Biochemist: The target is the thiamine biosynthesis protein ThiS from Bacillales: MELRINGQPVTVPDTIVTIDDLIHHFKLNQRMIIVEQNRNILIKENHQKTTVQNGDHIELVQFVGGG

The starting antibody Fv is: VH: EVTLKESGPALVKPTQTLTLTCTFSGFSLSTDIVAVGWIRQPPGKALEWLANISNEDDKSYNPSLKNRLTISKDTSKNQVVLTMTNMDPVDTATYYCARLYEFAYDVWGQGTMVTVSS VL: DIQMTQSPSSLSASVGDRVTITCLASEDIRQILAWYQQKPGKAPKLLIFAAKYLESGVPSRFSGSGSGTDYTLTISSLQPEDFATYYCQQLSSTPLTFGGGTKVEIK

Computed backbone of the complex, before any changes:
């Protein structure tokens, strides 16, 4: 599956189904992060409900300064 | 039923060090993806963010005060401690601790008033 | 540092009025913005997180909108219990700065 993550083209396994799967794939699941999918900010309750589509534009951003 | 409560002295003298403790319940700073922060408010004035400490022990400070502030946690006691050195009368304020969850401080303590006066 | 310019600093309105409060960020904060209500002698209470999401238990007359640098809190029909001071806060980058506040007075 081909994505654009933080402005860079990235290939991820086709076993990635949800945004939550993607977060775990990058080992960000214990971090406070900001997630955008196609310019839509995703609240935490939607991470397991939102599917990743081929060609999606995703931003995964940690809070700066330890928050 | 998330709660936080601030404790510490109501009165300090100029140049003294202020130590404030936030005691919380209903969440874990070791296992939950949360942080605890400190915010102050001088009487009649706006809110000012001071510091934050996360579950991963990441710490951040207001740079205008960074040489005066130290934040730490004791997760076994459900406590966060803020130390502020060299207190001045302009530091007179209500001090709040609050939980940072997701994108906001969603639960606040009641606040504790600290007066800095000779 | 990201500066938050909140306007107006105060306003007076009647029960039933539509009230709009704005916050301008000095740079893009990517909708990482919260709105708080504070009544005299009380701690702030979260109303809106991530610019547009209503916190649980907050009346639906409160709504948030905006993107980039421009953000708005709207009270669709002001109620007597809504007199308070309102603050925005950006949480995009540290320091996690607040706006200067807007005092809403009921006529």

Structural biologist: All the structures, and the effect of every change, come from predictions rather than measurements.

Biochemist: I number each chain sequentially, with H: for heavy, L: for light and no prefix for the target. Is complex formation favoured or disfavoured by H:Ala35Trp with L:Arg30Val?

Structural biologist: Neither; predicted binding is about the same. H:Ala35 in CDR-H1 only grazes Met32, whereas tryptophan lies against Met32, Phe63, Val64 and Gly65. In CDR-L1, valine gives up the salt bridge from L:Arg30 to Glu36. Gain and loss may cancel, though neither change is seen alone. The starting design remains the parent, the one we build on.

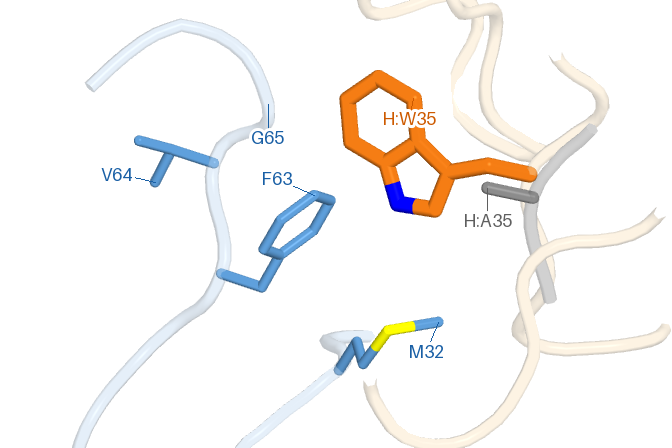
H:Ala35Trp near Met32, Phe63, Val64 and Gly65, with the old side chain gray, the new one orange and target residues blue. Dashes in these pictures mark polar contacts in a single prediction; the text goes by what most predictions agree on, which may be fewer bonds.

Biochemist: For H:Leu100Asp with L:Arg30Phe, which way does binding move, if at all?

Structural biologist: There is no predicted shift, so the parent stays. H:Leu100 in CDR-H3 touches Met32 and Phe63, while aspartate keeps only Met32. L:Phe30 replaces the salt bridge with packing against Glu36 and Glu59. H:Ala35 and H:Asn52 now meet Phe63, which may compensate.

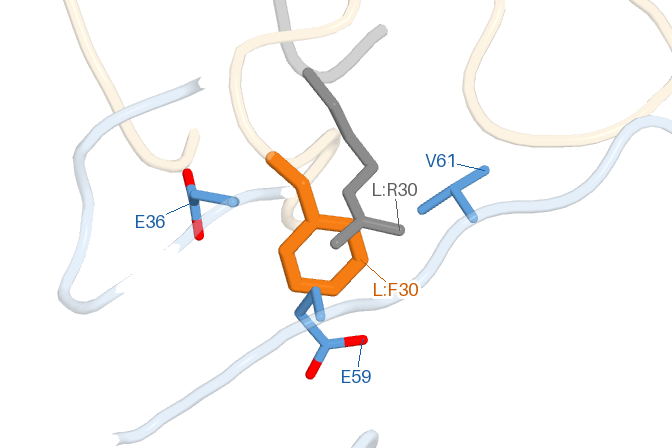
L:Arg30Phe beside target Glu36, Glu59 and Val61.

Biochemist: Should I expect H:Glu102Asp to leave binding intact, or alter it?

Structural biologist: Expect it to improve; this design becomes the parent. Either acid at this CDR-H3 position rests against Ile43 and Lys44 and hydrogen-bonds to the Lys44 backbone. The difference is next door, where H:Tyr101 now reaches Lys44. A side chain shorter by one carbon may let the loop settle closer.

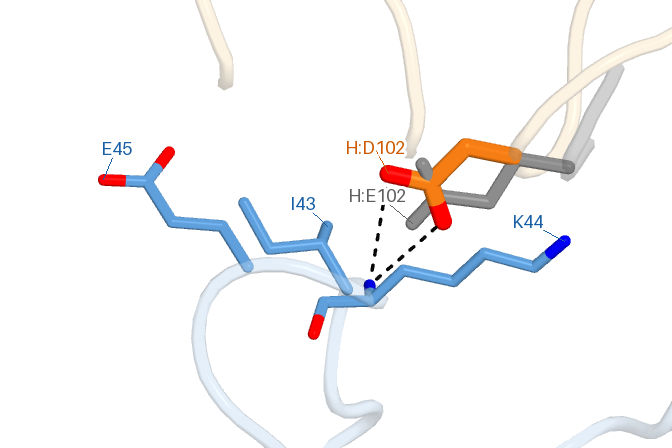
H:Glu102Asp with target Ile43, Lys44 and Glu45.

Biochemist: What is the verdict on H:Asp58Phe with L:Leu96Met?

Structural biologist: Beneficial, by prediction, and both join H:Asp102 in the parent. In CDR-H2, H:Asp58 forms a salt bridge with Arg31; phenylalanine instead packs against Arg31 and Gln62, and H:Glu56 gains packing against Arg31 too. In CDR-L3, L:Leu96 has no consistent contact, but the flexible methionine reaches Phe63. Added surface coverage plausibly helps, though I cannot divide the credit.

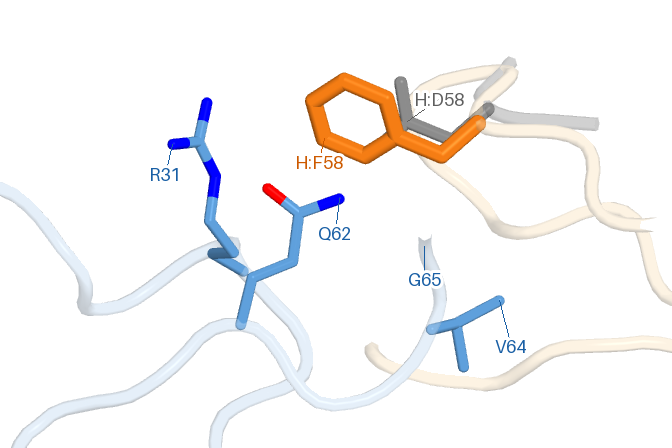
H:Asp58Phe among target Arg31, Gln62, Val64 and Gly65.

Biochemist: Does H:Glu56Tyr favour or disfavour the complex?

Structural biologist: It disfavours the modelled complex, so glutamate stays. H:Glu56 in CDR-H2 both lies against Arg31 and forms a salt bridge with it. Tyrosine still touches Arg31 and offers a hydrogen bond, but no opposite charge. H:Phe58 also loses Arg31 and Gln62, suggesting that the charge pair helps organise this patch.

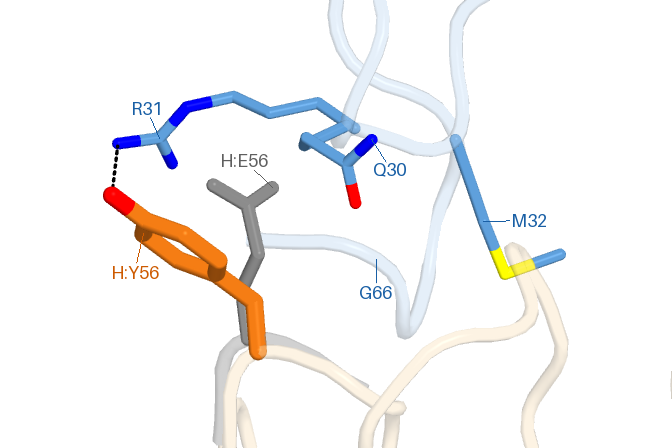
H:Glu56Tyr near target Gln30, Arg31 and Met32.

Biochemist: In which direction, if any, do H:Val34Leu and L:Thr94His take binding?

Structural biologist: Computed binding stays about level, and neither is kept. Valine and leucine at this CDR-H1 position both just brush Met32. Histidine in CDR-L3 reaches Val64, where L:Thr94 has no stable partner, but the added contact brings no evident gain.

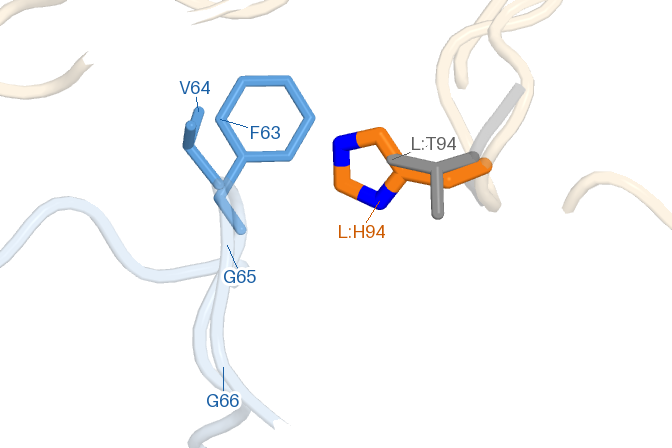
L:Thr94His beside target Phe63, Val64, Gly65 and Gly66.

Biochemist: Would H:Phe103Tyr alter binding or leave it as it is?

Structural biologist: It alters predicted binding for the better, and the parent takes it on. H:Phe103 in CDR-H3 sits among the hydrophobic Ile34, Ile41, Ile43 and Phe63. Tyrosine preserves that packing, adds Leu42, and hydrogen-bonds to the backbone of Val35 and Leu42. The site appears to suit a greasy ring with a polar tip that can pair with main-chain groups.

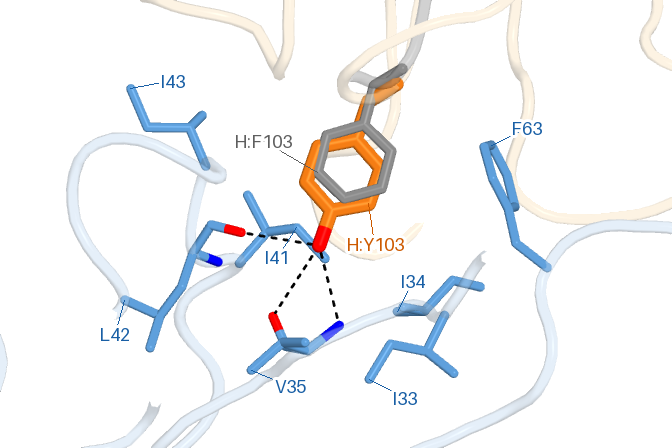
H:Phe103Tyr among target Ile34, Val35, Ile41, Leu42, Ile43 and Phe63.

Biochemist: And your verdict on H:Thr31Tyr?

Structural biologist: Neutral in the prediction, so threonine stays. H:Thr31 in CDR-H1 scarcely reaches Gln30, and the much larger tyrosine does no more. The position seems too peripheral for size to matter.

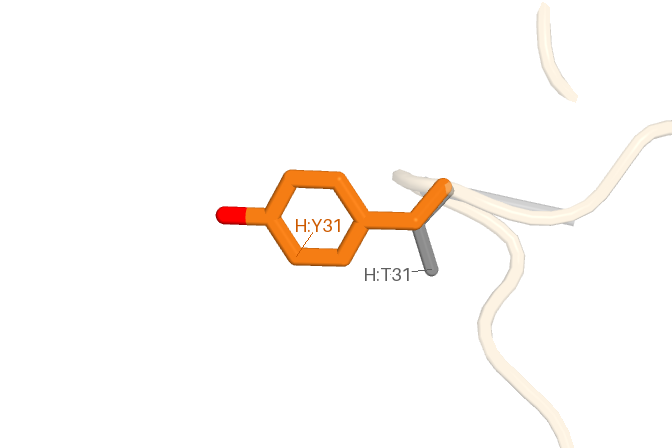
H:Thr31Tyr, with no target residue close enough to be drawn.

Biochemist: Is the complex helped or hindered by H:Ser60Leu with L:Phe49Tyr?

Structural biologist: Hindered, as modelled, and both are dropped. H:Ser60 in CDR-H2 skims Val64 and Gly65, while leucine settles against Val64. Either ring at the light-chain framework position touches Ile43. Elsewhere, H:Ser54 loses Val64, and H:Ile33 and H:Phe58 lose Arg31. Leucine might displace its neighbours, but the pairing leaves the cause open.

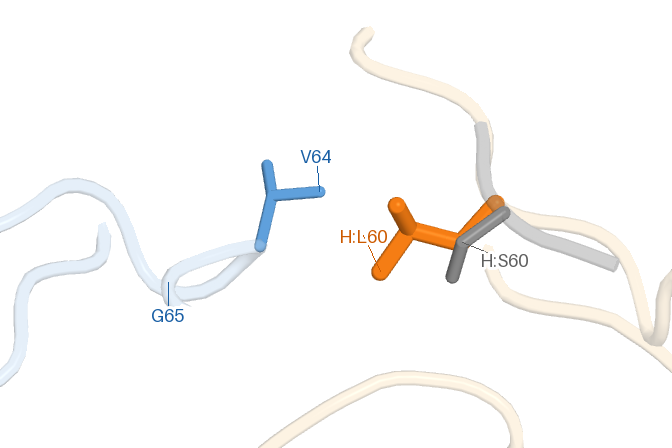
H:Ser60Leu next to target Val64 and Gly65.

Biochemist: Where does binding go with H:Asn55Met and H:Asp102Leu?

Structural biologist: Sharply downward in the prediction, so the parent stands. There, H:Asn55 in CDR-H2 hydrogen-bonds to the Gln30 backbone, and H:Asp102 to that of Lys44. Neither hydrophobic replacement has a side chain suited to those bonds, which may explain the fall. This design cannot be placed reliably on the target, so its contacts are unknown.

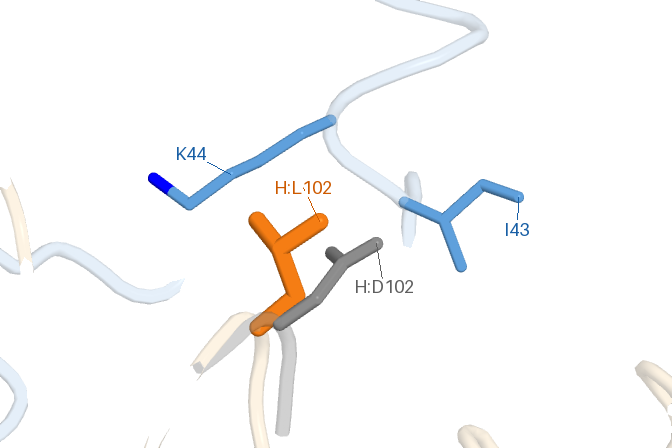
H:Asp102Leu, laid onto the parent's pose, near target Ile43 and Lys44.

Biochemist: Should I expect any difference from H:Val34Tyr?

Structural biologist: Expect binding to remain intact; the parent keeps valine. Like valine and leucine, tyrosine makes only glancing contact with Met32. Even an aromatic ring finds nothing more to hold from here.

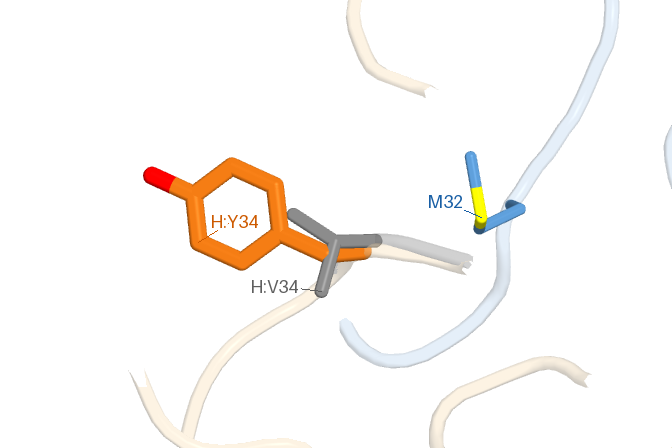
H:Val34Tyr beside target Met32.

Biochemist: How do you judge H:Asn52Tyr?

Structural biologist: Detrimental to predicted binding, so it is set aside. H:Asn52 in CDR-H2 hardly meets Val64. Tyrosine packs against it, but H:Ser54 loses Val64 and H:Phe58 loses Arg31. The ring may crowd a loop that already fits, and a salt bridge gained between L:Arg30 and Glu36 apparently does not make up for that.

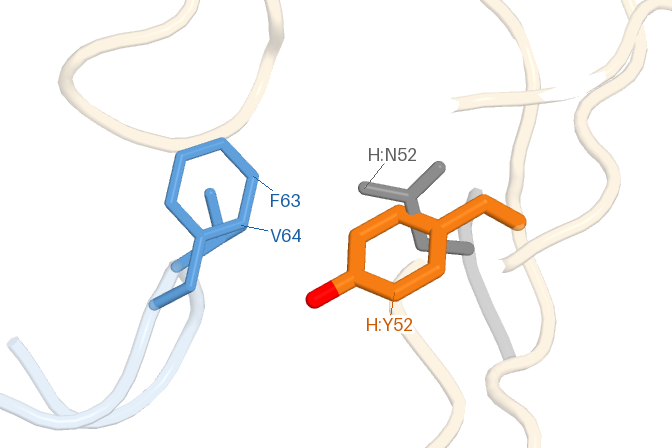
H:Asn52Tyr with target Phe63 and Val64.

Biochemist: Is complex formation favoured or disfavoured by H:Tyr103Ile?

Structural biologist: Disfavoured, the prediction says, and tyrosine stays. Isoleucine retains only Phe63, giving up the packing against Ile34, Ile41, Leu42 and Ile43 along with the backbone hydrogen bonds. L:Gln31 also loses Ile41. Hydrophobicity alone seems insufficient without the ring's reach and its hydroxyl.

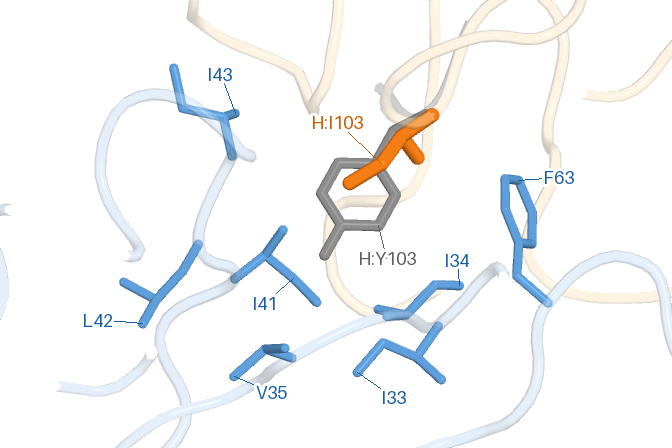
H:Tyr103Ile among target Ile34, Val35, Ile41, Leu42, Ile43 and Phe63.

Biochemist: Does H:Tyr101Asp move binding up, down or not at all?

Structural biologist: Modelled binding barely moves, and the parent is retained. H:Tyr101 in CDR-H3 lies along Lys44, whereas aspartate forms a salt bridge with it. Lysine offers both a hydrocarbon stem and a charged tip, so one interaction may substitute for the other.

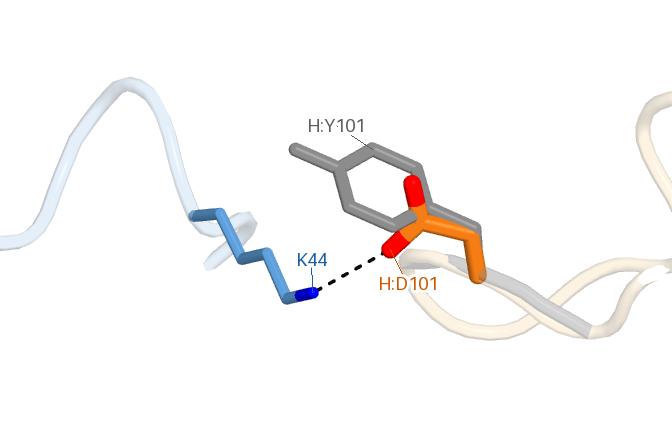
H:Tyr101Asp next to target Lys44.

Biochemist: Would H:Ile33Trp with H:Tyr103Arg leave binding intact, or alter it?

Structural biologist: Predicted binding becomes far worse, and neither is adopted. In the parent, H:Ile33 in CDR-H1 covers Gln30, Arg31 and Met32, while H:Tyr103 occupies the hydrophobic site. No dependable arrangement emerges for the new complex. Tryptophan may be too bulky, and arginine's charge may be costly among nonpolar residues, but either could be responsible.

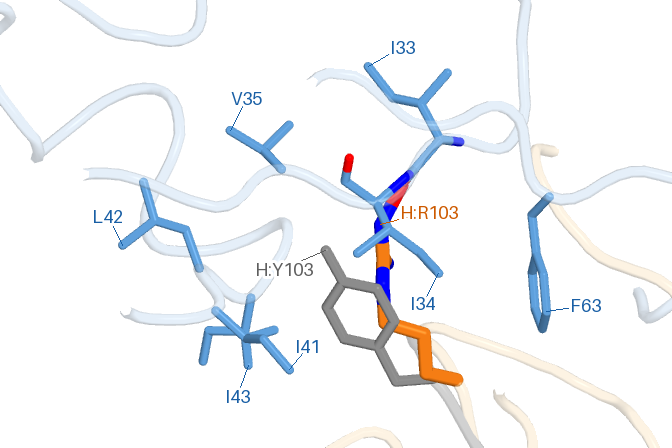
H:Tyr103Arg with target Ile34, Ile41, Ile43 and Phe63.

Biochemist: What is the verdict on H:Glu56Asp with H:Tyr103Lys?

Structural biologist: Strongly detrimental as computed, so the parent holds. H:Asp56 preserves the salt bridge to Arg31 but loses glutamate's packing. H:Lys103 touches Ile41 and still bonds to the Leu42 backbone, yet loses tyrosine's other contacts. A slender, charged chain is probably a poor substitute for the ring, though the shorter acid may contribute.

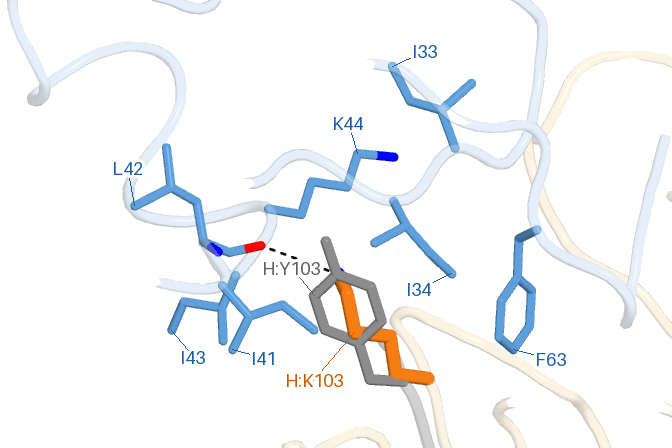
H:Tyr103Lys near target Ile34, Ile41, Leu42, Ile43 and Phe63.

Biochemist: Do H:Tyr103Leu and L:Ile32Leu together favour or disfavour the complex?

Structural biologist: They are predicted to disfavour it heavily, and neither is kept. H:Leu103, like isoleucine there, holds only Phe63 and makes no backbone bonds. In CDR-L1, L:Leu32 meets Ile34 and Ile41 just as L:Ile32 does. Losing tyrosine is the likelier cause, but the contacts do not clearly explain why this design fares worse than H:Tyr103Ile.

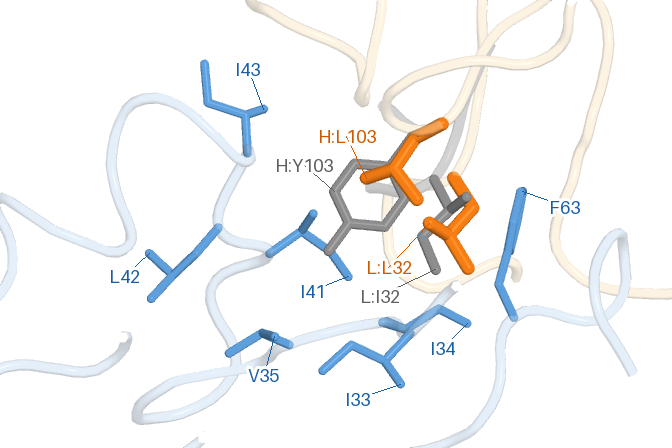
H:Tyr103Leu and L:Ile32Leu with target Ile34, Ile41, Ile43 and Phe63.

Biochemist: For H:Val34Ile, what is the direction of any effect on binding?

Structural biologist: None is predicted, and valine remains. Isoleucine, too, only brushes Met32, consistent with a side chain that contributes little to the interface.

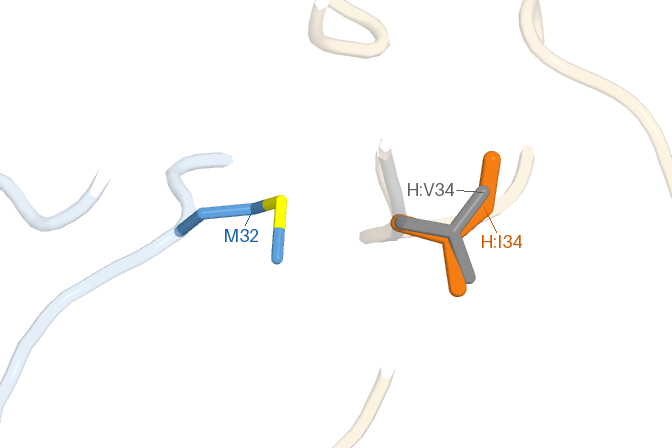
H:Val34Ile beside target Met32.

Biochemist: Which design comes out best overall?

Structural biologist: The one carrying H:Asp58Phe, H:Glu102Asp, H:Phe103Tyr and L:Leu96Met. Its predicted binding is far better than the starting design's, and its interface is modelled with confidence.

Its sequence is: VH: EVTLKESGPALVKPTQTLTLTCTFSGFSLSTDIVAVGWIRQPPGKALEWLANISNEDFKSYNPSLKNRLTISKDTSKNQVVLTMTNMDPVDTATYYCARLYDYAYDVWGQGTMVTVSS VL: DIQMTQSPSSLSASVGDRVTITCLASEDIRQILAWYQQKPGKAPKLLIFAAKYLESGVPSRFSGSGSGTDYTLTISSLQPEDFATYYCQQLSSTPMTFGGGTKVEIK

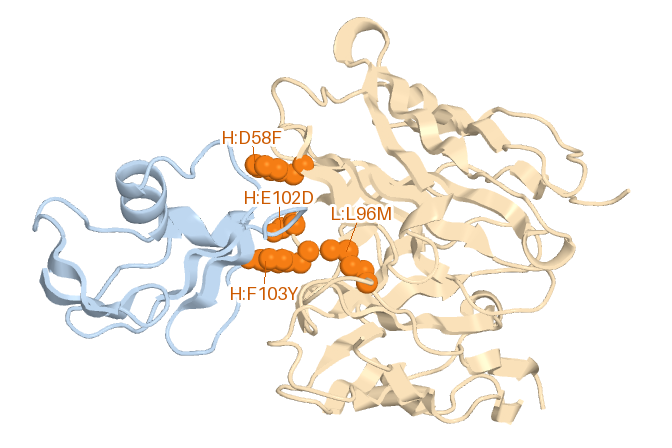
The whole final complex, with the target pale blue, the binder pale orange and side chains that differ from the start as orange spheres.

Biochemist: So what does this target want from a binder?

Structural biologist: The predictions favour H:Tyr103 at the centre, an aromatic ring that covers Ile34, Ile41, Ile43 and Phe63 while bonding to the Val35 and Leu42 backbone. Nonpolar packing surrounds it, from L:Ile32, L:Phe49, L:Tyr53 and L:Met96. They also favour a short acid, H:Asp102, at the Lys44 backbone, and a negative charge, H:Glu56, opposite Arg31. H:Phe58 packs beside that charge pair, though its benefit is seen only together with L:Met96.

They argue against aliphatic or positively charged replacements for H:Tyr103, and against a bulky ring in place of H:Asn52. Less certainly, since the evidence comes from paired changes, they discourage enlarging H:Ile33 or H:Ser60 and making H:Asn55 and H:Asp102 hydrophobic. H:Thr31, H:Val34 and H:Tyr101 tolerate the replacements tried, but gain nothing from them.